A tryptophan on a helix near the target's C-terminus marked the binding site, which ran from that helix across to the edge of an N-terminal strand. The target was a redoxin domain-containing protein from an Anaerolineae bacterium, or possibly one domain of it, and the binder was a 92-residue miniprotein. Binding was never measured; all structures and outcomes described here were computational predictions.

Target sequence: MTWIRLEGEREFIDLLHLGEKEGLLRLGESYLVVVQSHPNPCKVCRSFCIDLLQALDNTASLKANLLIAADSPLQGMLPERPEIIPLPPRLPFANRIQKSLAEFSFDVSILLFDPYGSLWFAWVGDELDAPSLAKETVQWLSYLDIQCPE

Starting binder: SRRHRRAFEALKRAVREVLRRQGLEGAEVEFEYKGDKANVVIRLSPDISDERMRELKRLLREAIQRMGYPVTVLSAEDGDSRLIVIFVLLNN

Modelled complex:
Amino acid sequence: MTWIRLEGEREFIDLLHLGEKEGLLRLGESYLVVVQSHPNPCKVCRSFCIDLLQALDNTASLKANLLIAADSPLQGMLPERPEIIPLPPRLPFANRIQKSLAEFSFDVSILLFDPYGSLWFAWVGDELDAPSLAKETVQWLSYLDIQCPE
Amino acid sequence: SRRHRRAFEALKRAVREVLRRQGLEGAEVEFEYKGDKANVVIRLSPDISDERMRELKRLLREAIQRMGYPVTVLSAEDGDSRLIVIFVLLNN
């Protein structure tokens, strides 16, 4: 299990534009963390998402949204937060993001997008229990924020 | 500022010294600096072991901590390379 650095890939840009057209997300302002949870709810997945939201709270200058891209009750087990993007199952975006993640070349559980929809990092592996993984996720976003010219 | 520039130059020396002691002076290293923040990217062979990777990260973290700077050391894979990425706050 490891982080993969990507080169600002635009593979998902049409999908993210679809989410924007559906009013689910807005490009140009916030980073995007996509988490692929296990189909069955697990304490590890929930704990990671809670730790991630806390780590984002501790980094006040960093704006990021969380999308849980699985057919899973996990989102209902999290606190209600404006950063969590709803994924209504009837909208085309919900079906497409699940298909796109299933077809991705790596067995990934975390994808990190800059505010303009470019993909920079992925966590490869289906385990979210690595020590400090939520803090590492936010650190990669902070790294991108330093790199990004406005 | 001149203080941040001096700190950045000292950071470069410390990183290169750790790499030299580990037999890695030929590794590609990229240094960036903006304001009080510095990033270091070290590109390593895909054949480096996980154990060697963990030890190198520890040595780098400790060397920079001894300079008095907050530091985070992460790793990633990038194509056929393994990366160490170091984030340093030069303002302390």

In the starting model, the binder's third strand paired with the target's edge strand through backbone hydrogen bonds from binder E77 to target W3 and R5. The face of the binder's sheet lay against the helix bearing that tryptophan, W140, along with Y143 and I146. Each step made one mutation in the parent, the best design up to that point.

## Step 1: Y33R

Binder Y33, on the first strand, had no steady contact with the target. Replacing it with arginine left predicted binding essentially unchanged, and the parent was retained. The arginine formed no lasting contact either. The binder adopted a different pose, a shift that the contacts did not explain.

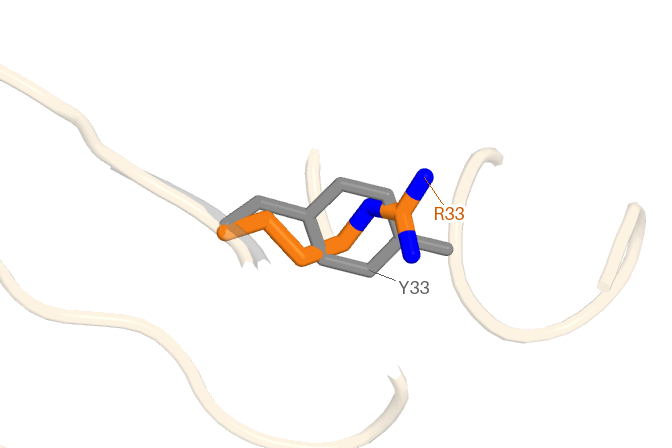
Y33R, with the old binder laid onto the new pose and no target residue near enough to draw; in the close-ups, the old side chain is gray, the new one orange and target residues blue. Here and below, any dashes link polar atoms that lie close in one sampled model; the description keeps to bonds found in a majority of the models.

## Step 2: A76W

A76, on the binder's third strand, nestled against target W3 and W140. The mutation to tryptophan was predicted to impair binding severely and was discarded. No reliable pose emerged. An indole probably needed far more room than the two target rings left for a methyl group.

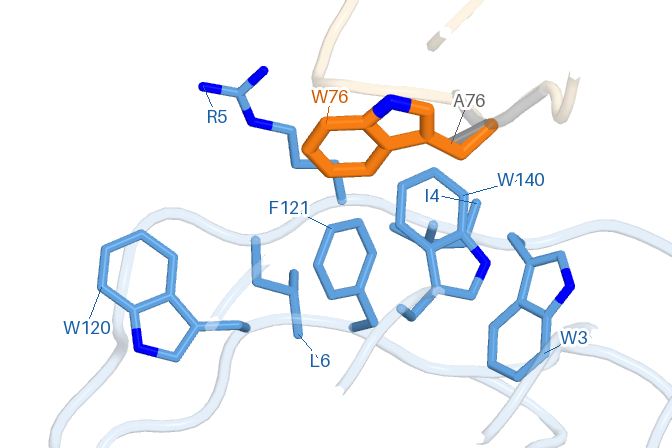
A76W laid onto the parent's pose, with target W3, R5, W140 and neighboring residues.

## Step 3: F87D

On the binder's fourth strand, F87 rested against target I146. With aspartate in its place, the design underperformed badly in silico and was dropped. The complex could not be modelled with confidence, plausibly because a short, charged side chain could not supply the ring's broad nonpolar surface.

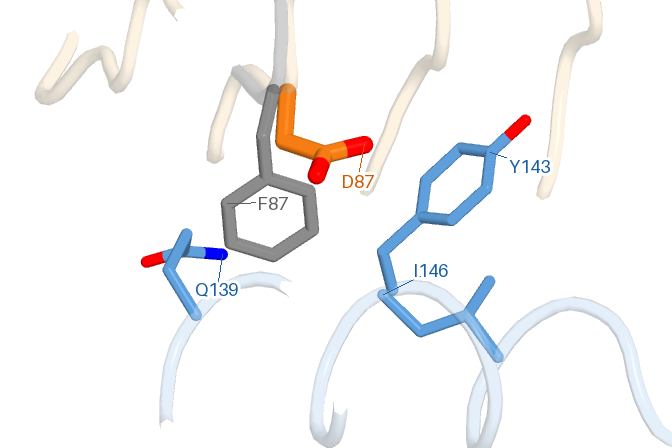
F87D laid onto the parent's pose, beside target Q139, Y143 and I146.

## Step 4: L83T

Binder L83, also on the fourth strand, lay against target R5. The threonine variant was predicted to bind more weakly, so the parent stood. Its pose was uncertain. Leucine can cover the aliphatic stem of an arginine, and the shorter, more polar threonine may have lacked the reach to do so.

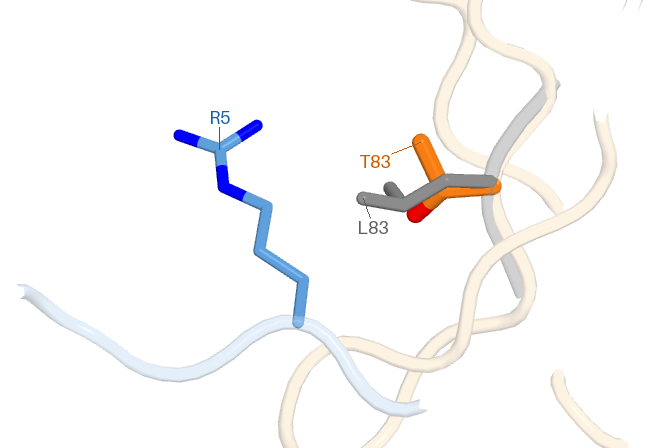
L83T laid onto the parent's pose, next to target R5.

## Step 5: A76G

This mutation removed the methyl group with which binder A76 touched target W3 and W140. The variant performed about as well as the parent in silico and was not carried forward. The binder settled differently, with G76 only grazing target R5, L6 and E7. Losing bulk here thus seemed easier to accommodate than gaining it, although the original arrangement was not preserved.

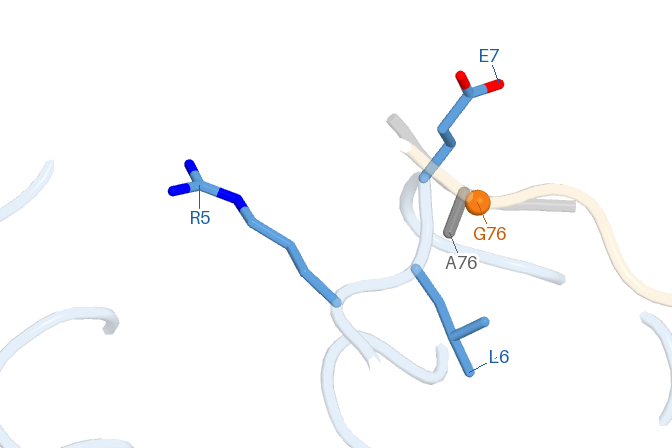
A76G, with the old binder laid onto the new pose, near target R5, L6 and E7.

## Step 6: F87L

Binder F87, the partner of target I146, was next exchanged for leucine. Predicted binding was much weaker, and the mutation was rejected. No dependable pose was found. Since leucine is also nonpolar, hydrophobicity alone was apparently insufficient, and the size or flatness of the ring probably mattered.

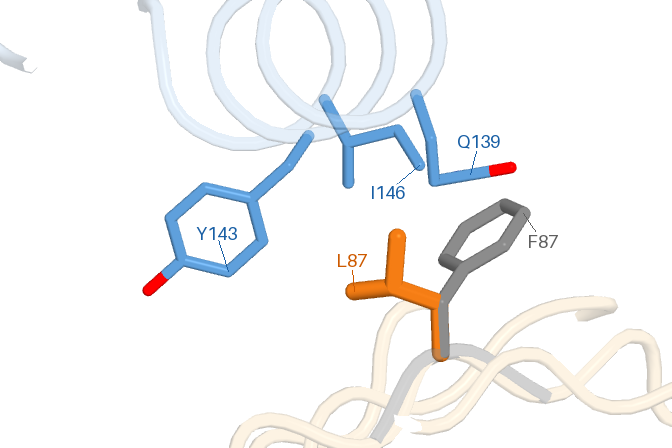
F87L laid onto the parent's pose, with target Q139, Y143 and I146.

## Step 7: L74A

From the binder's third strand, L74 reached target E136, Q139 and W140. Trimming it to alanine was predicted to impair binding greatly, leaving the parent in place. The variant had no well-defined pose. Leucine had spanned a turn of the target helix, and its removal likely left a gap beside the tryptophan.

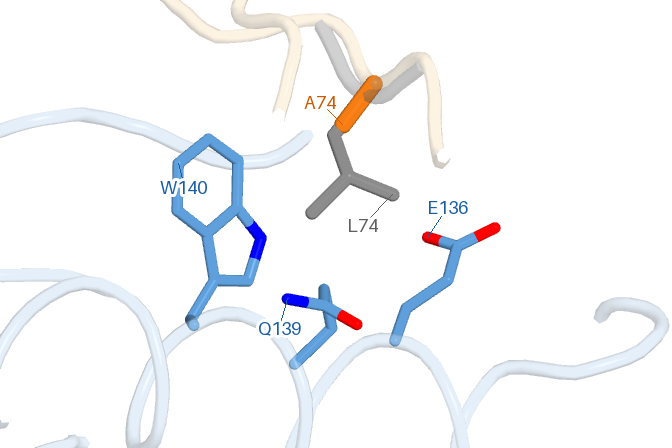
L74A laid onto the parent's pose, facing target E136, Q139 and W140.

## Step 8: F87Q

Glutamine was then placed at binder position 87, where phenylalanine met target I146. This variant underperformed by a wide margin in silico and was set aside. Again, the binder could not be placed reliably. Charged, aliphatic and neutral polar replacements had now fared alike, suggesting a need for the aromatic ring, whether for the interface or for the binder's own sheet.

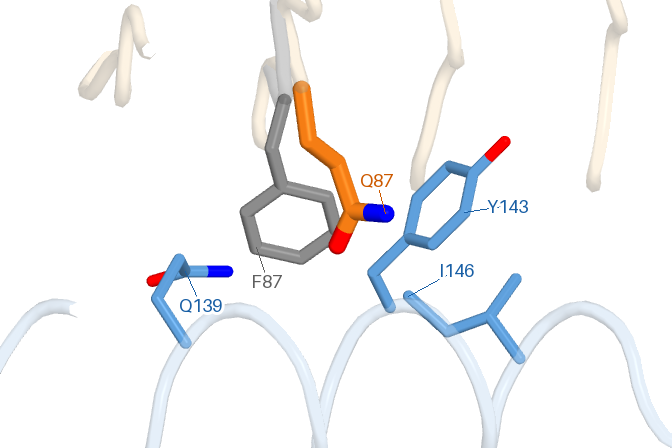
F87Q laid onto the parent's pose, alongside target Q139, Y143 and I146.

## Step 9: N39M

N39, on the binder's second strand, sat against target Y143. Methionine at this position was predicted to make binding far weaker and was not kept. The prediction gave no trustworthy pose. Although methionine often suits aromatic neighbors, its longer chain may have crowded a space that fitted the compact asparagine.

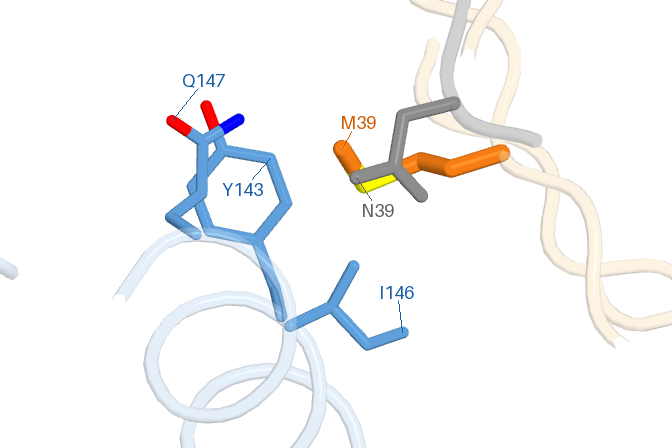
N39M, with target Y143, I146 and Q147.

## Step 10: E32N

Binder E32, on the first strand, formed a hydrogen bond with target Q147. The asparagine variant outperformed the parent in silico and replaced it. N32 merely brushed Q147, while binder F87 moved from target I146 onto W140 and Y143. Giving up a peripheral hydrogen bond may have let the sheet settle so that the phenylalanine met the helix's aromatic residues.

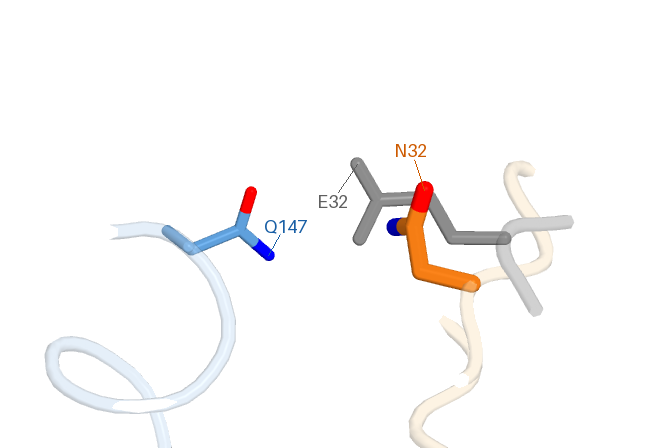
E32N, beside target Q147.

## Step 11: L89E

L89, on the binder's fourth strand, made no persistent contact with the target. Its mutation to glutamate was predicted to improve binding, and the new parent carried both E32N and L89E.

E89 also stayed clear of the target, and the differences appeared elsewhere. Binder E30 gained a salt bridge with target R5 and a hydrogen bond to Y143, binder K34 paired with target D145, and binder V85 lost contact with Y143. The new polar interactions could account for the gain, but how the mutation brought them about was unclear.

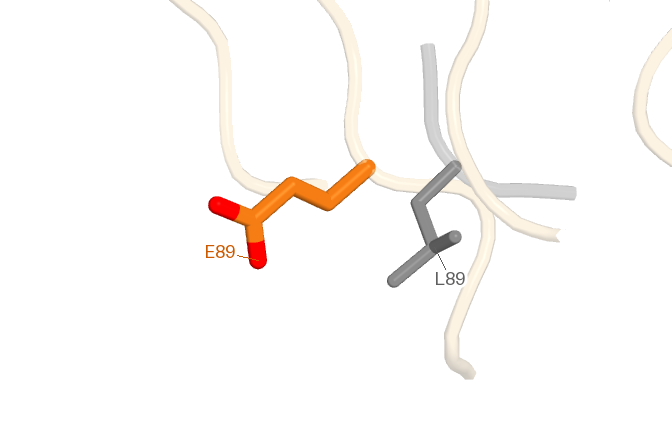
L89E, with no target residue close enough to be drawn.

## Step 12: N32K

In the new parent, binder N32 lightly touched target I146 and Q147. With lysine there, the design was predicted to bind more weakly, and asparagine was retained. K32 made fuller contact with both residues, but binder E30 lost its bonds to target R5 and Y143, and binder L74 left target W3. Both glutamate and lysine had fared worse than asparagine, suggesting that a long, charged side chain here held the sheet in a less favorable position.

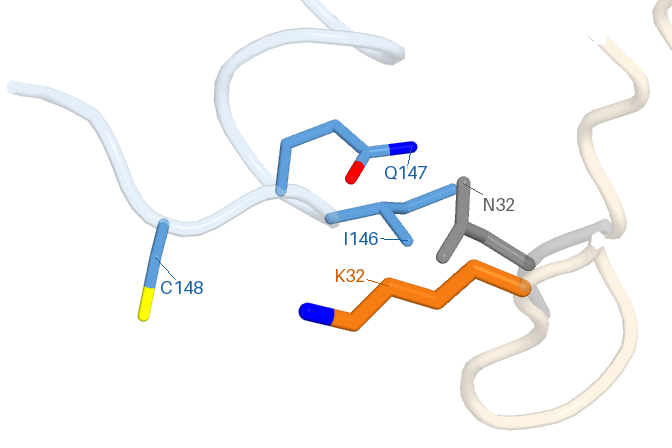
N32K, with target I146, Q147 and C148.

## Step 13: L83P

Proline was substituted for binder L83, which still lay against target R5. The mutation was predicted to impair binding drastically and was abandoned. No credible pose remained. Proline lacks leucine's reach as well as a backbone amide hydrogen, so it probably disturbed the fourth strand in addition to uncovering the arginine.

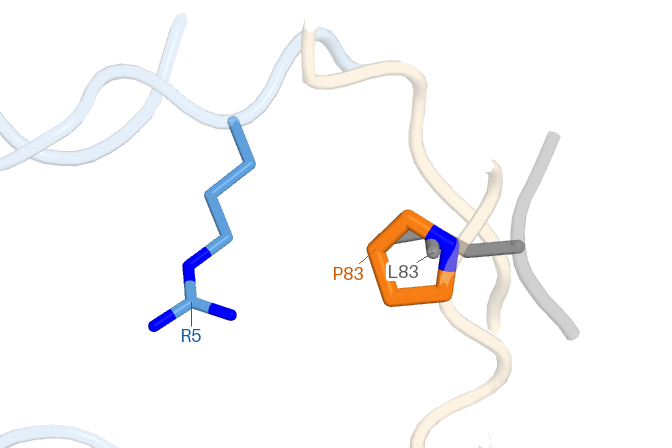
L83P, near target R5.

## Step 14: L83F

The same binder leucine, the neighbor of target R5, was then changed to phenylalanine. In silico, the variant underperformed markedly, and the parent was kept. F83 still contacted R5, but binder E30 lost its links to target R5 and Y143, and the salt bridge from binder K34 to target D145 disappeared. The larger ring may have displaced the arginine or tilted the binder. Together with threonine and proline, this pointed to a close fit for leucine's size and shape.

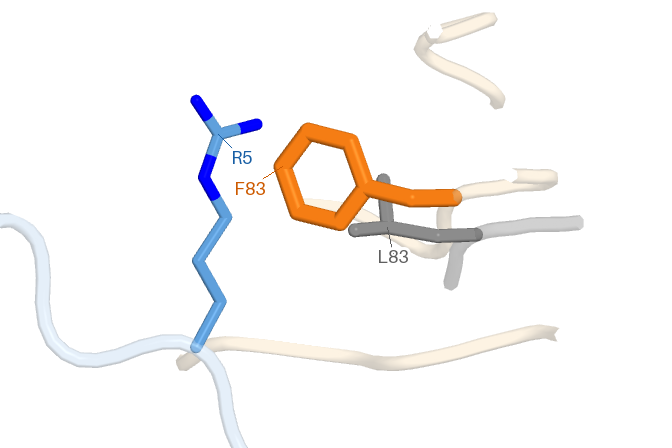
L83F, against target R5.

## Step 15: V41L

Binder V41, on the second strand, contacted target Y143 in the parent. The leucine variant was predicted to bind more tightly and was adopted. L41 kept that contact, and its extra carbon may have filled the space beside the ring more snugly. The contacts alone did not explain the gain, since the salt bridges from binder K34 to target D145 and from binder D78 to target R5 were lost, as was the contact of binder A76 with target W140.

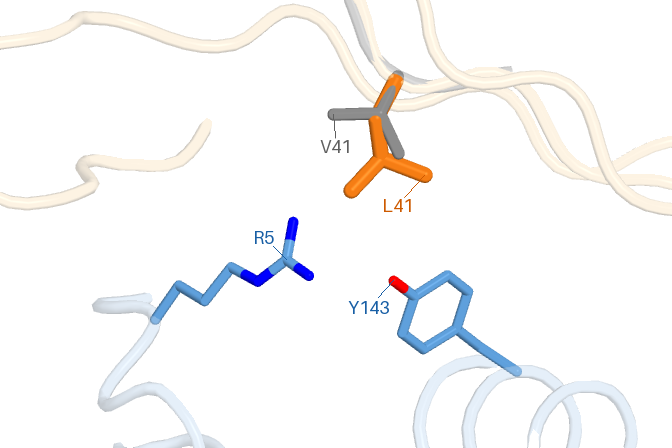
V41L, with target R5 and Y143.

## What the predictions favored

The best design combined E32N, L89E and V41L. It far outperformed the starting binder in silico, and its interface was predicted with confidence.

Final binder: SRRHRRAFEALKRAVREVLRRQGLEGAEVEFNYKGDKANVLIRLSPDISDERMRELKRLLREAIQRMGYPVTVLSAEDGDSRLIVIFVELNN

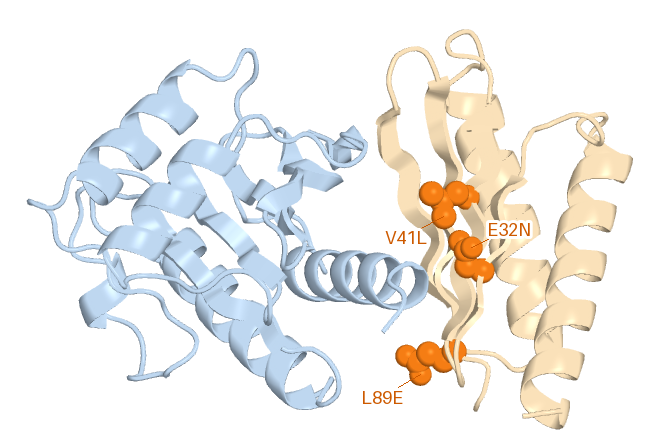
The whole final complex, with the target pale blue, the binder pale orange and the side chains that differ from the start as orange spheres.

The predictions favored a binder that paired its backbone at E77 with the target's edge strand and laid well-fitted side chains across the adjoining helix. These included an aromatic ring at binder position 87 against target Q139 and W140, valine at 85 against W140, and leucine at 74 against W3 and E136. Target Y143 was best served by a compact asparagine at binder position 39 and leucine at 41. Target R5 was met by binder L83 and by the carboxylate of E30, which also bonded to Y143, although E30 itself was never varied. A short, neutral residue was preferred at binder position 32, and glutamate at 89 helped without touching the target.

The changes to avoid, according to the predictions, were large side chains at binder position 76, methionine at 39, shortening L74, removing the ring at 87, and long, charged residues at 32. Position 83 called for leucine rather than a smaller, bulkier or strand-breaking residue.